The target is an arsenate reductase from an unclassified Chloroflexota bacterium: MQVFGLPDSAATRKAVRFFRDRRIPLHVVDLRVRPIAPAELRRFAERLGARALLDEGGRAYRDAGLAWLRLDEAELIERLLAEPRLLRLPLVHRANRVTVGADEAGWRSLLAEPR

The starting binder is a nanobody (VHH): QVQLVESGGGLVQPGGSLRLSCAASGFTFSDSAMTWVRQAPGKGPEWIAVIYVGGATSRTDSTKGRFTISRDNAKNTLYLQMTSLKPEDTALYYCAKYSIMTGKLEYRGPGTQVTVSS

Modelled complex:
Amino acid sequence: MQVFGLPDSAATRKAVRFFRDRRIPLHVVDLRVRPIAPAELRRFAERLGARALLDEGGRAYRDAGLAWLRLDEAELIERLLAEPRLLRLPLVHRANRVTVGADEAGWRSLLAEPR
Amino acid sequence: QVQLVESGGGLVQPGGSLRLSCAASGFTFSDSAMTWVRQAPGKGPEWIAVIYVGGATSRTDSTKGRFTISRDNAKNTLYLQMTSLKPEDTALYYCAKYSIMTGKLEYRGPGTQVTVSS
């Protein structure tokens, strides 16, 4: 199981605590240290769509002026790869199952073993 | 080889309904985002809706919520449920395999004609 996030993201810290409290083996990726790779982001975008990964309530969204832009999905992917603070953090996956943002019900669904 | 075959089009009166189907083969349908596109005579292609691998959907505002995309992964089939049809919906409708990372259609079918006329 991997968690992609930032240390200053409260939702990221909650997810890490949630899985560690339940003794789930966890690989935490700090997006300040290592950017998410295109193939890694594709795993989430293919399941949910790129707009579902966008934190429309965040400062990075406002500062980038994205409310004024009509970006297609590929352009949005490029922006998300370049600026992790645009992402609705954390991004969590276990095999092909994914969650985005503060989604405790989704995290509970990931507790079942992948096949 | 990839194959997409649309069906379910035809002549329908204004206010009517149709369900379009797209039978897919030659690729792993359940791992692919899929889309519907239409092209009216003398116009460019218009994106209608997309369904992602996880089942989430997005659709164009221009159809005002009258069209619903869905999929049946067990049957390798994509659907478009069309309701409250209007003459401006007259077009060739085709399905396509959609690439999230490039924003481009990788494969498309030949399409099924929808004609809305009194």

The site is mostly helical, formed by target residues from P38 to G49 together with E73 and I77. The nanobody meets it with CDR2, where V53 and G54 pair with the target backbone beside Y52, and with Y98, I100 and M101 of CDR3. Numbering is sequential along each chain and follows no antibody scheme. All structures and binding effects described here are predictions, not measurements.

The first mutant, I100L, alters an isoleucine that rests against target A45, E46 and E73. Predicted affinity decreases sharply relative to the parent sequence, meaning the best design so far. No reliable binding geometry emerges, but since leucine is just as large and hydrophobic, the likely problem is shape.

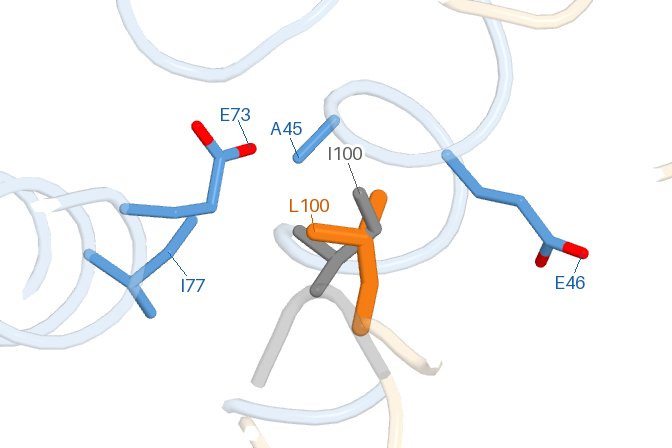
I100L is shown with the old side chain in gray, the new one in orange, and target A45, E46, E73 and I77 in blue. Dashes in these pictures mark polar contacts in a single prediction; the text follows the consensus of the predictions, so the two can differ.

Y98W/I100V changes the same isoleucine along with Y98, which lies against target E73 and hydrogen bonds to it. Computed binding goes down, and the mutant's placement is uncertain. The loss is milder than with I100L, perhaps because valine keeps isoleucine's β-branch, although the tryptophan's effect cannot be separated.

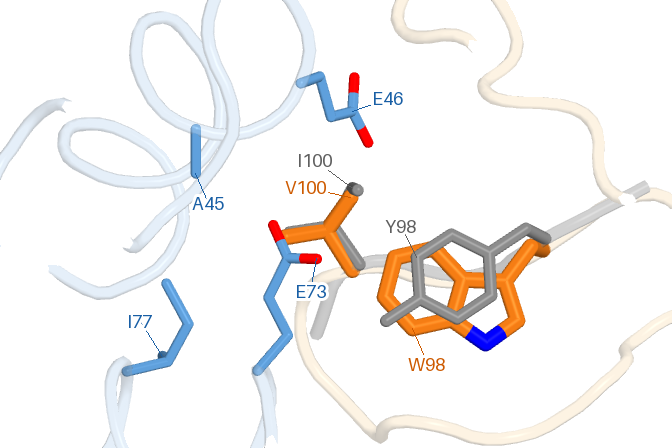
Y98W/I100V is shown with target A45, E46, E73 and I77.

Y98V/I100L replaces the same two neighbors of target E73 and is computed to be strongly unfavorable. The new contacts cannot be assigned. Valine has no hydroxyl to offer the glutamate, but the leucine alone could account for the loss.

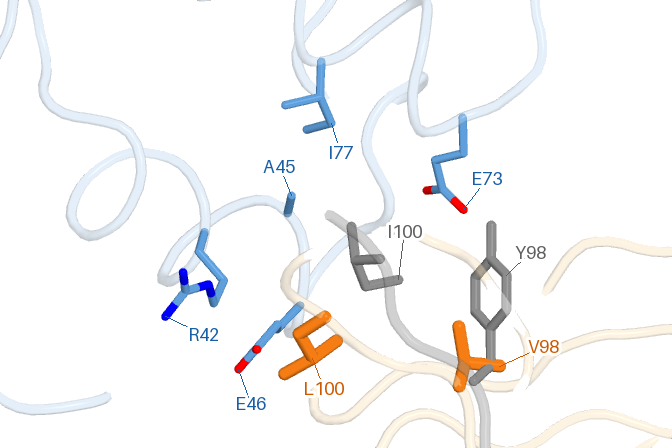
Y98V/I100L is laid onto the parent's pose, beside target R42, A45, E46, E73 and I77.

I100L/M101Y pairs the leucine with a change at M101, which lies across target P38, R42 and I77. The pair is expected to reduce affinity greatly, and it yields no dependable complex. With leucine already costly, this says little about the tyrosine.

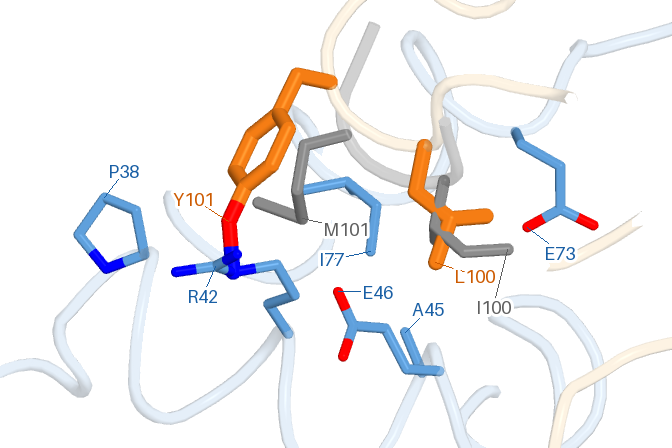
I100L/M101Y appears with target P38, R42, A45, E46, E73 and I77.

In CDR2, Y52N replaces a tyrosine that covers target L48, G49 and E73 and hydrogen bonds to the glutamate. Computed binding goes down steeply, with no settled orientation on the target. Asparagine can form hydrogen bonds too, but it probably lacks the ring's reach and packing surface.

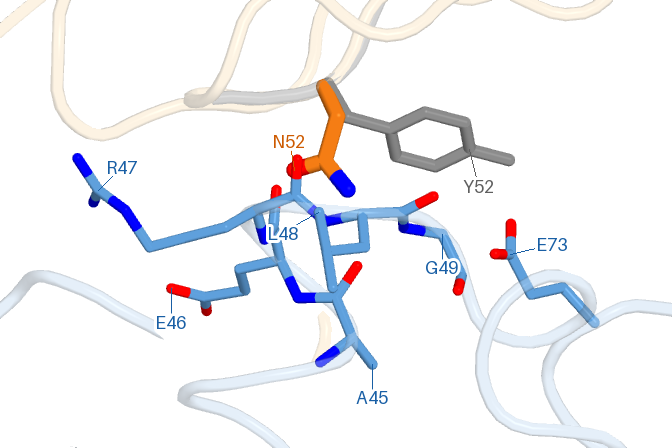
Y52N is overlaid on the parent's pose, near target L48, G49 and E73.

Y98F/I100L removes the hydroxyl that bonds to target E73 and again swaps the nearby isoleucine. It is predicted to diminish binding severely. The geometry is unreliable, and the presence of leucine hides whatever the hydroxyl is worth.

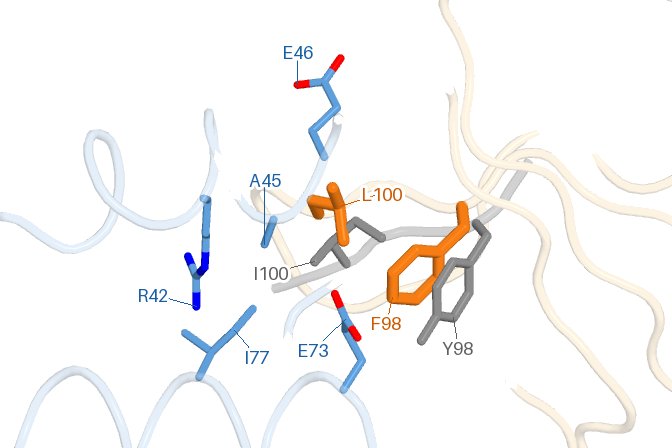
Y98F/I100L is drawn with target R42, A45, E46, E73 and I77.

Y98H changes only the tyrosine that contacts target E73. Predicted affinity decreases. Where the histidine sits is unclear, but its shorter side chain may reach the glutamate less well.

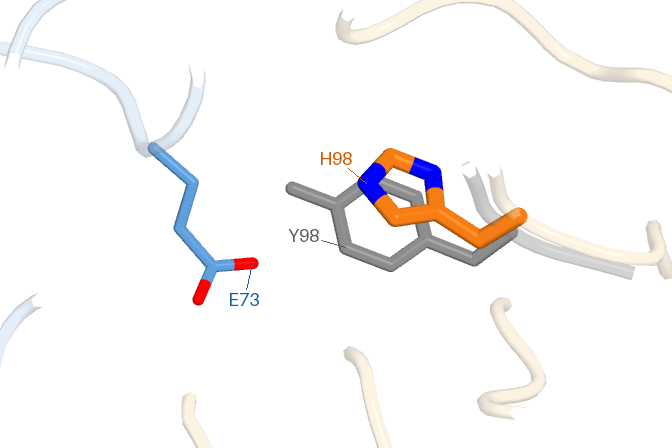
Y98H is shown beside target E73.

I100Y puts an aromatic ring where isoleucine meets target A45, E46 and E73. This is computed to be unfavorable, and the complex is poorly defined. Tyrosine costs less than leucine did, so bulk alone seems not to explain this position's preferences.

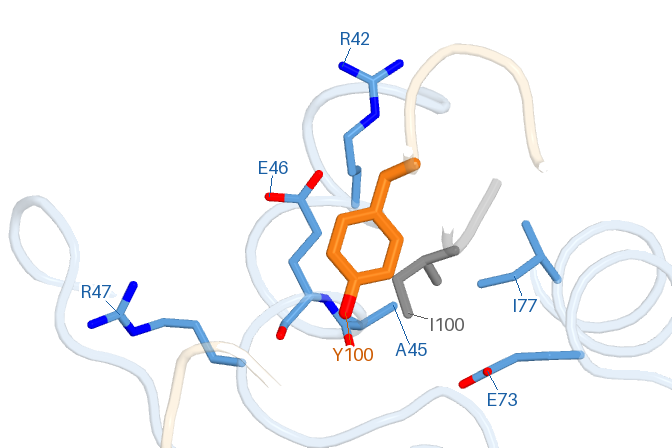
I100Y is placed on the parent's pose, among target R42, A45, E46, R47, E73 and I77.

T102F enlarges a CDR3 residue that only grazes target A74. Predicted affinity decreases markedly, and no clear binding mode remains. There may be too little room for a phenyl ring at this edge.

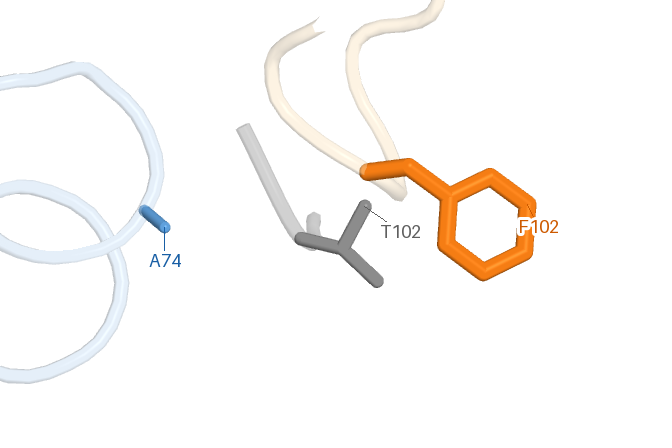
T102F is shown next to target A74.

A56S/M101E alters an alanine that brushes target L48 and the methionine spanning target P38, R42 and I77. The combination is expected to reduce affinity substantially. Its contacts are uncertain, though a carboxylate would plausibly suit the nonpolar proline and isoleucine poorly. The serine may also contribute.

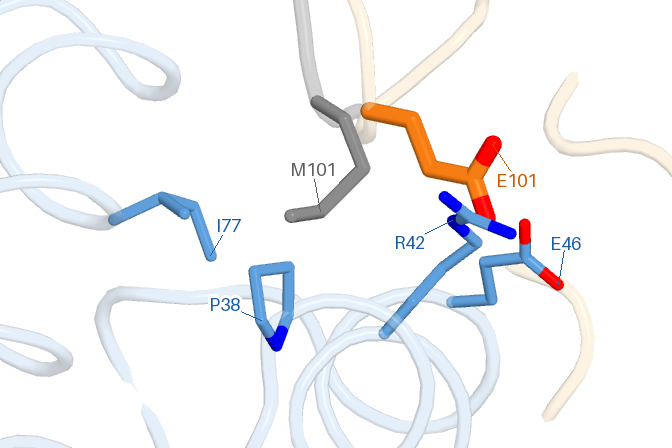
M101E is laid onto the parent's pose, with target P38, R42, E46 and I77.

Y52V/G55S replaces the tyrosine over target L48, G49 and E73, plus a glycine in glancing contact with target R47. Computed binding goes down a long way, and the nanobody cannot be placed with confidence. As with Y52N, loss of the ring is a likely cause, although it is not isolated here.

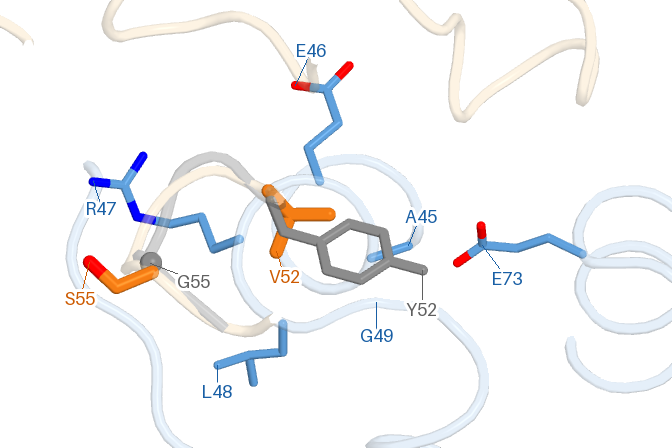
Y52V/G55S is overlaid on the parent's pose, near target R47, L48, G49 and E73.

G54E/S58R changes a glycine whose backbone hydrogen bonds to that of target R47, and a serine with no steady partner. The pair is predicted to boost binding and becomes the parent sequence. E54 keeps the backbone bond, lies against target R47 and L48, and forms a salt bridge with R47. Binder R58 touches target R51 despite their like charges, and the backbone of binder A33 gains a hydrogen bond to target E46. The added side chain at 54 offers a plausible explanation, but neither substitution is tested alone.

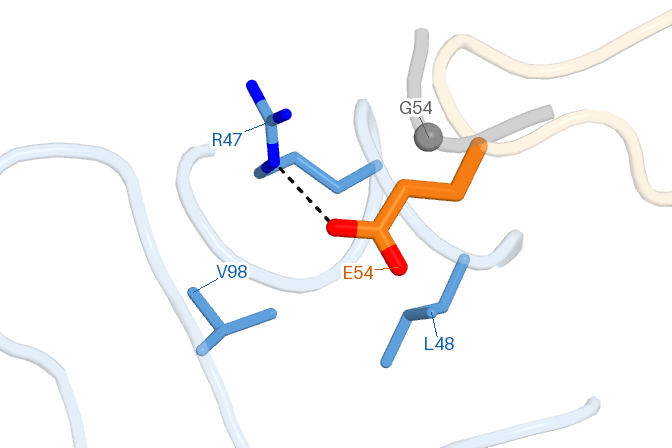
G54E is shown with target R47, L48 and V98.

G103K adds a long, charged side chain to a glycine that skims target A74. Against the new parent sequence, it is computed to be highly unfavorable. No trustworthy complex results; CDR3 may need glycine's small size or backbone freedom here.

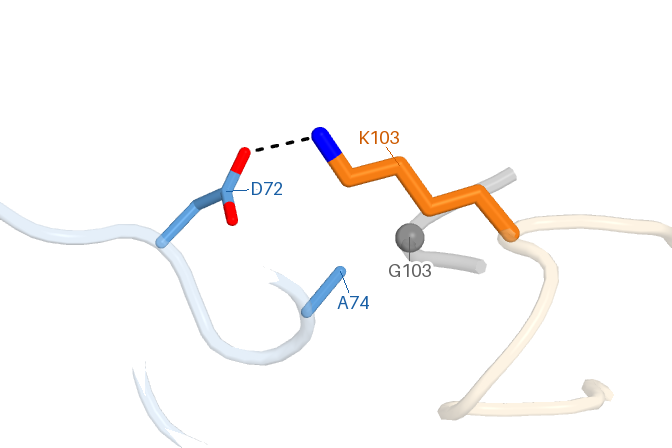
G103K appears beside target D72 and A74.

E54L/S99K replaces the glutamate salt-bridged to target R47 and a CDR3 serine without lasting target contact. Predicted affinity increases greatly, and both substitutions are carried forward. L54 retains the backbone bond and the packing against target R47 and L48, while binder R58 loses its packing against target R51. K99 finds no steady partner, so the contacts do not readily explain the gain. Leucine may be cheaper to bury than glutamate, or the lysine may influence the loop.

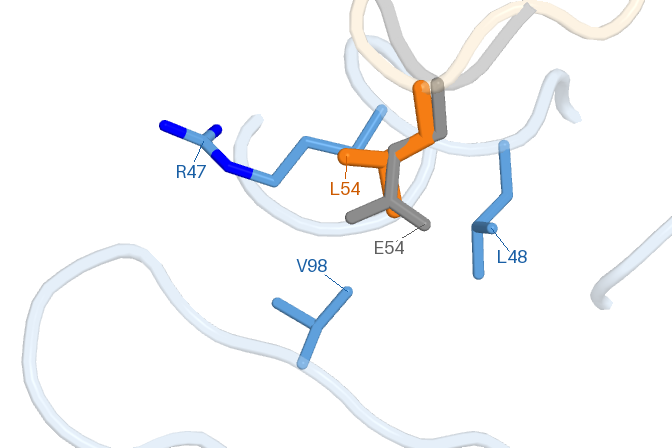
E54L is drawn with target R47, L48 and V98.

L54G/M101Y removes the side chain lying on target R47 and L48 and exchanges the methionine on target P38, R42 and I77. This mutant is predicted to diminish binding considerably, and its orientation is unresolved. Lost packing at 54, a rigid ring at 101, or both could be responsible.

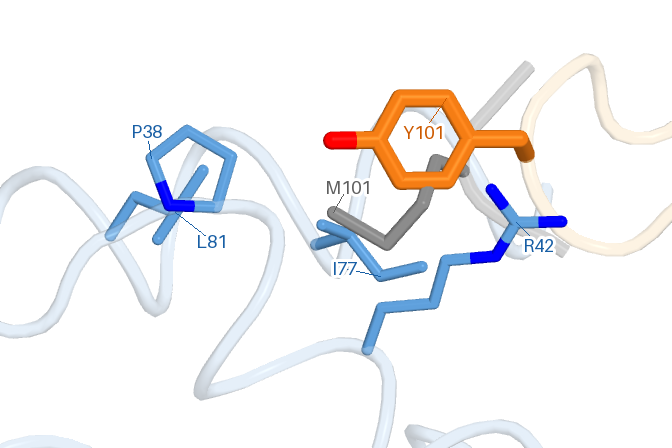
M101Y is shown with target P38, R42, I77 and L81.

M101D alone puts a short acid in place of that methionine. Computed binding goes down sharply. D101 touches target R42 and forms a salt bridge with it, but no longer reaches P38 or I77. Binder I100 also picks up target R42, while binder A33 loses its bond to target E46. The ion pair apparently cannot make up for methionine's nonpolar contacts.

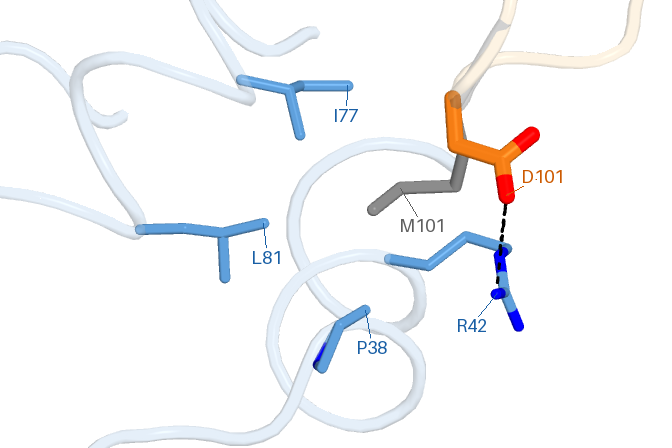
M101D is shown among target P38, R42, I77 and L81.

Y52D/V53T changes the tyrosine bonded to target E73 and a valine that rests on target E46 and R47, pairing backbones with E46. It is expected to reduce affinity drastically and gives no reliable structure. Aspartate loses the ring and may repel E73, while threonine makes a packed position more polar.

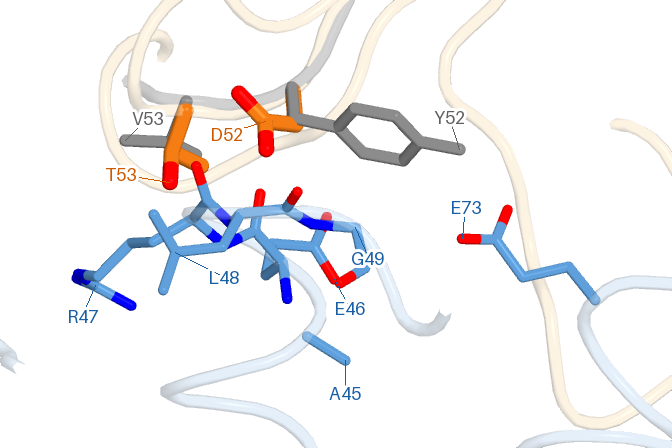
Y52D/V53T is placed on the parent's pose, near target E46, R47, L48, G49 and E73.

A33N/Y98H alters the CDR1 alanine whose backbone bonds to target E46, together with the tyrosine on target E73. Predicted affinity decreases steeply, leaving the contacts undefined. Y98H cost less on its own in an earlier parent sequence, which suggests that asparagine adds a penalty.

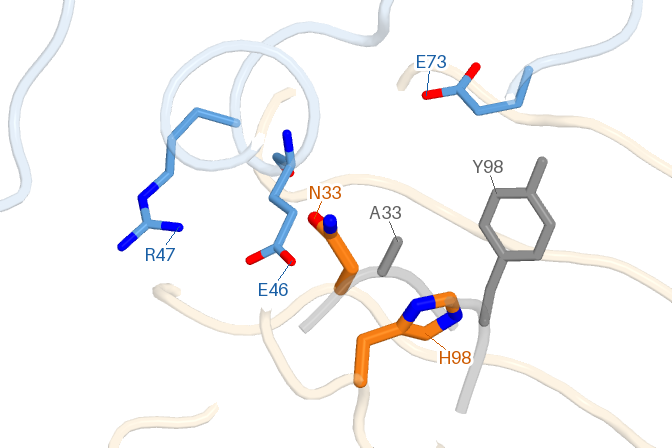
A33N/Y98H appears with target E46, R47 and E73.

A33V gives that same alanine, next to target E46, two more methyl groups. It is expected to enhance affinity and is kept. V33 packs against E46 in place of the backbone hydrogen bond. Binder L54 loses contact with target L48, and binder Y98 loses its hydrogen bond to target E73, so the new packing seems to outweigh these losses.

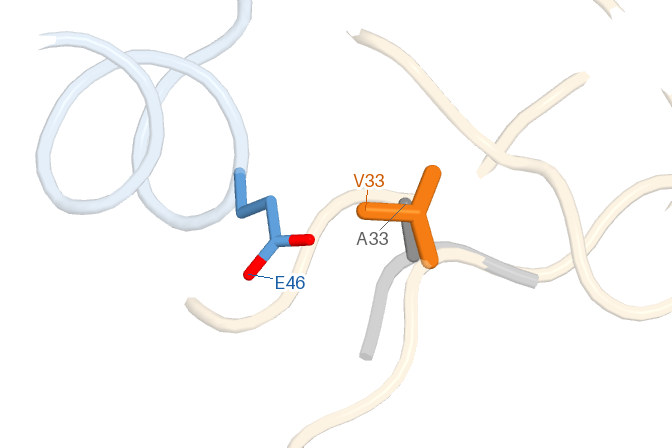
A33V is shown beside target E46.

The best design overall, A33V/G54L/S58R/S99K relative to the start, is predicted to bind far better, through a confidently modelled interface: QVQLVESGGGLVQPGGSLRLSCAASGFTFSDSVMTWVRQAPGKGPEWIAVIYVLGATRRTDSTKGRFTISRDNAKNTLYLQMTSLKPEDTALYYCAKYKIMTGKLEYRGPGTQVTVSS

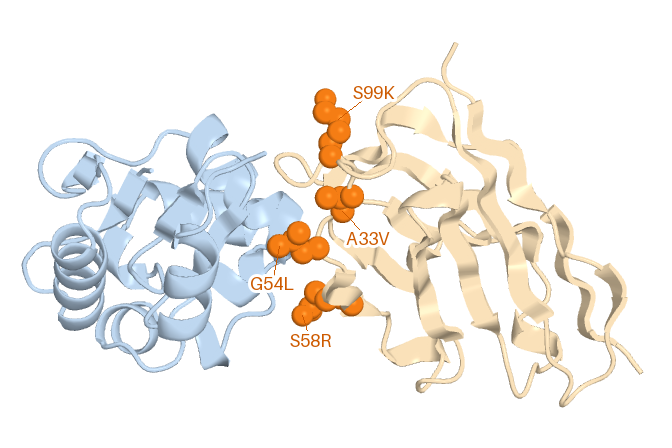
The final complex shows the target in pale blue and the binder in pale orange, with side chains that differ from the start as orange spheres.

For this target, the predictions favor nonpolar packing around a backbone pairing between binder V53 and L54 and target E46 and R47. Position 52 wants tyrosine, covering target L48 and G49 and bonding to E73. Position 100 prefers isoleucine against target A45, E46, E73 and I77, and position 101 a flexible methionine across target P38, R42 and I77. A small hydrophobe such as valine at 33 suits target E46, while binder D31 supplies a salt bridge to target R47. Tyrosine remains the best-supported choice at 98, though its hydrogen bond appears dispensable. Binder L54, K99 and R58, which again touches target R51 in the final model, arrive in paired substitutions, so their separate worth is unknown.

The predictions argue against leucine or tyrosine at binder position 100, smaller residues at 52, and large side chains at 102 or 103. They also disfavor an acid at 101, even when it gains a salt bridge.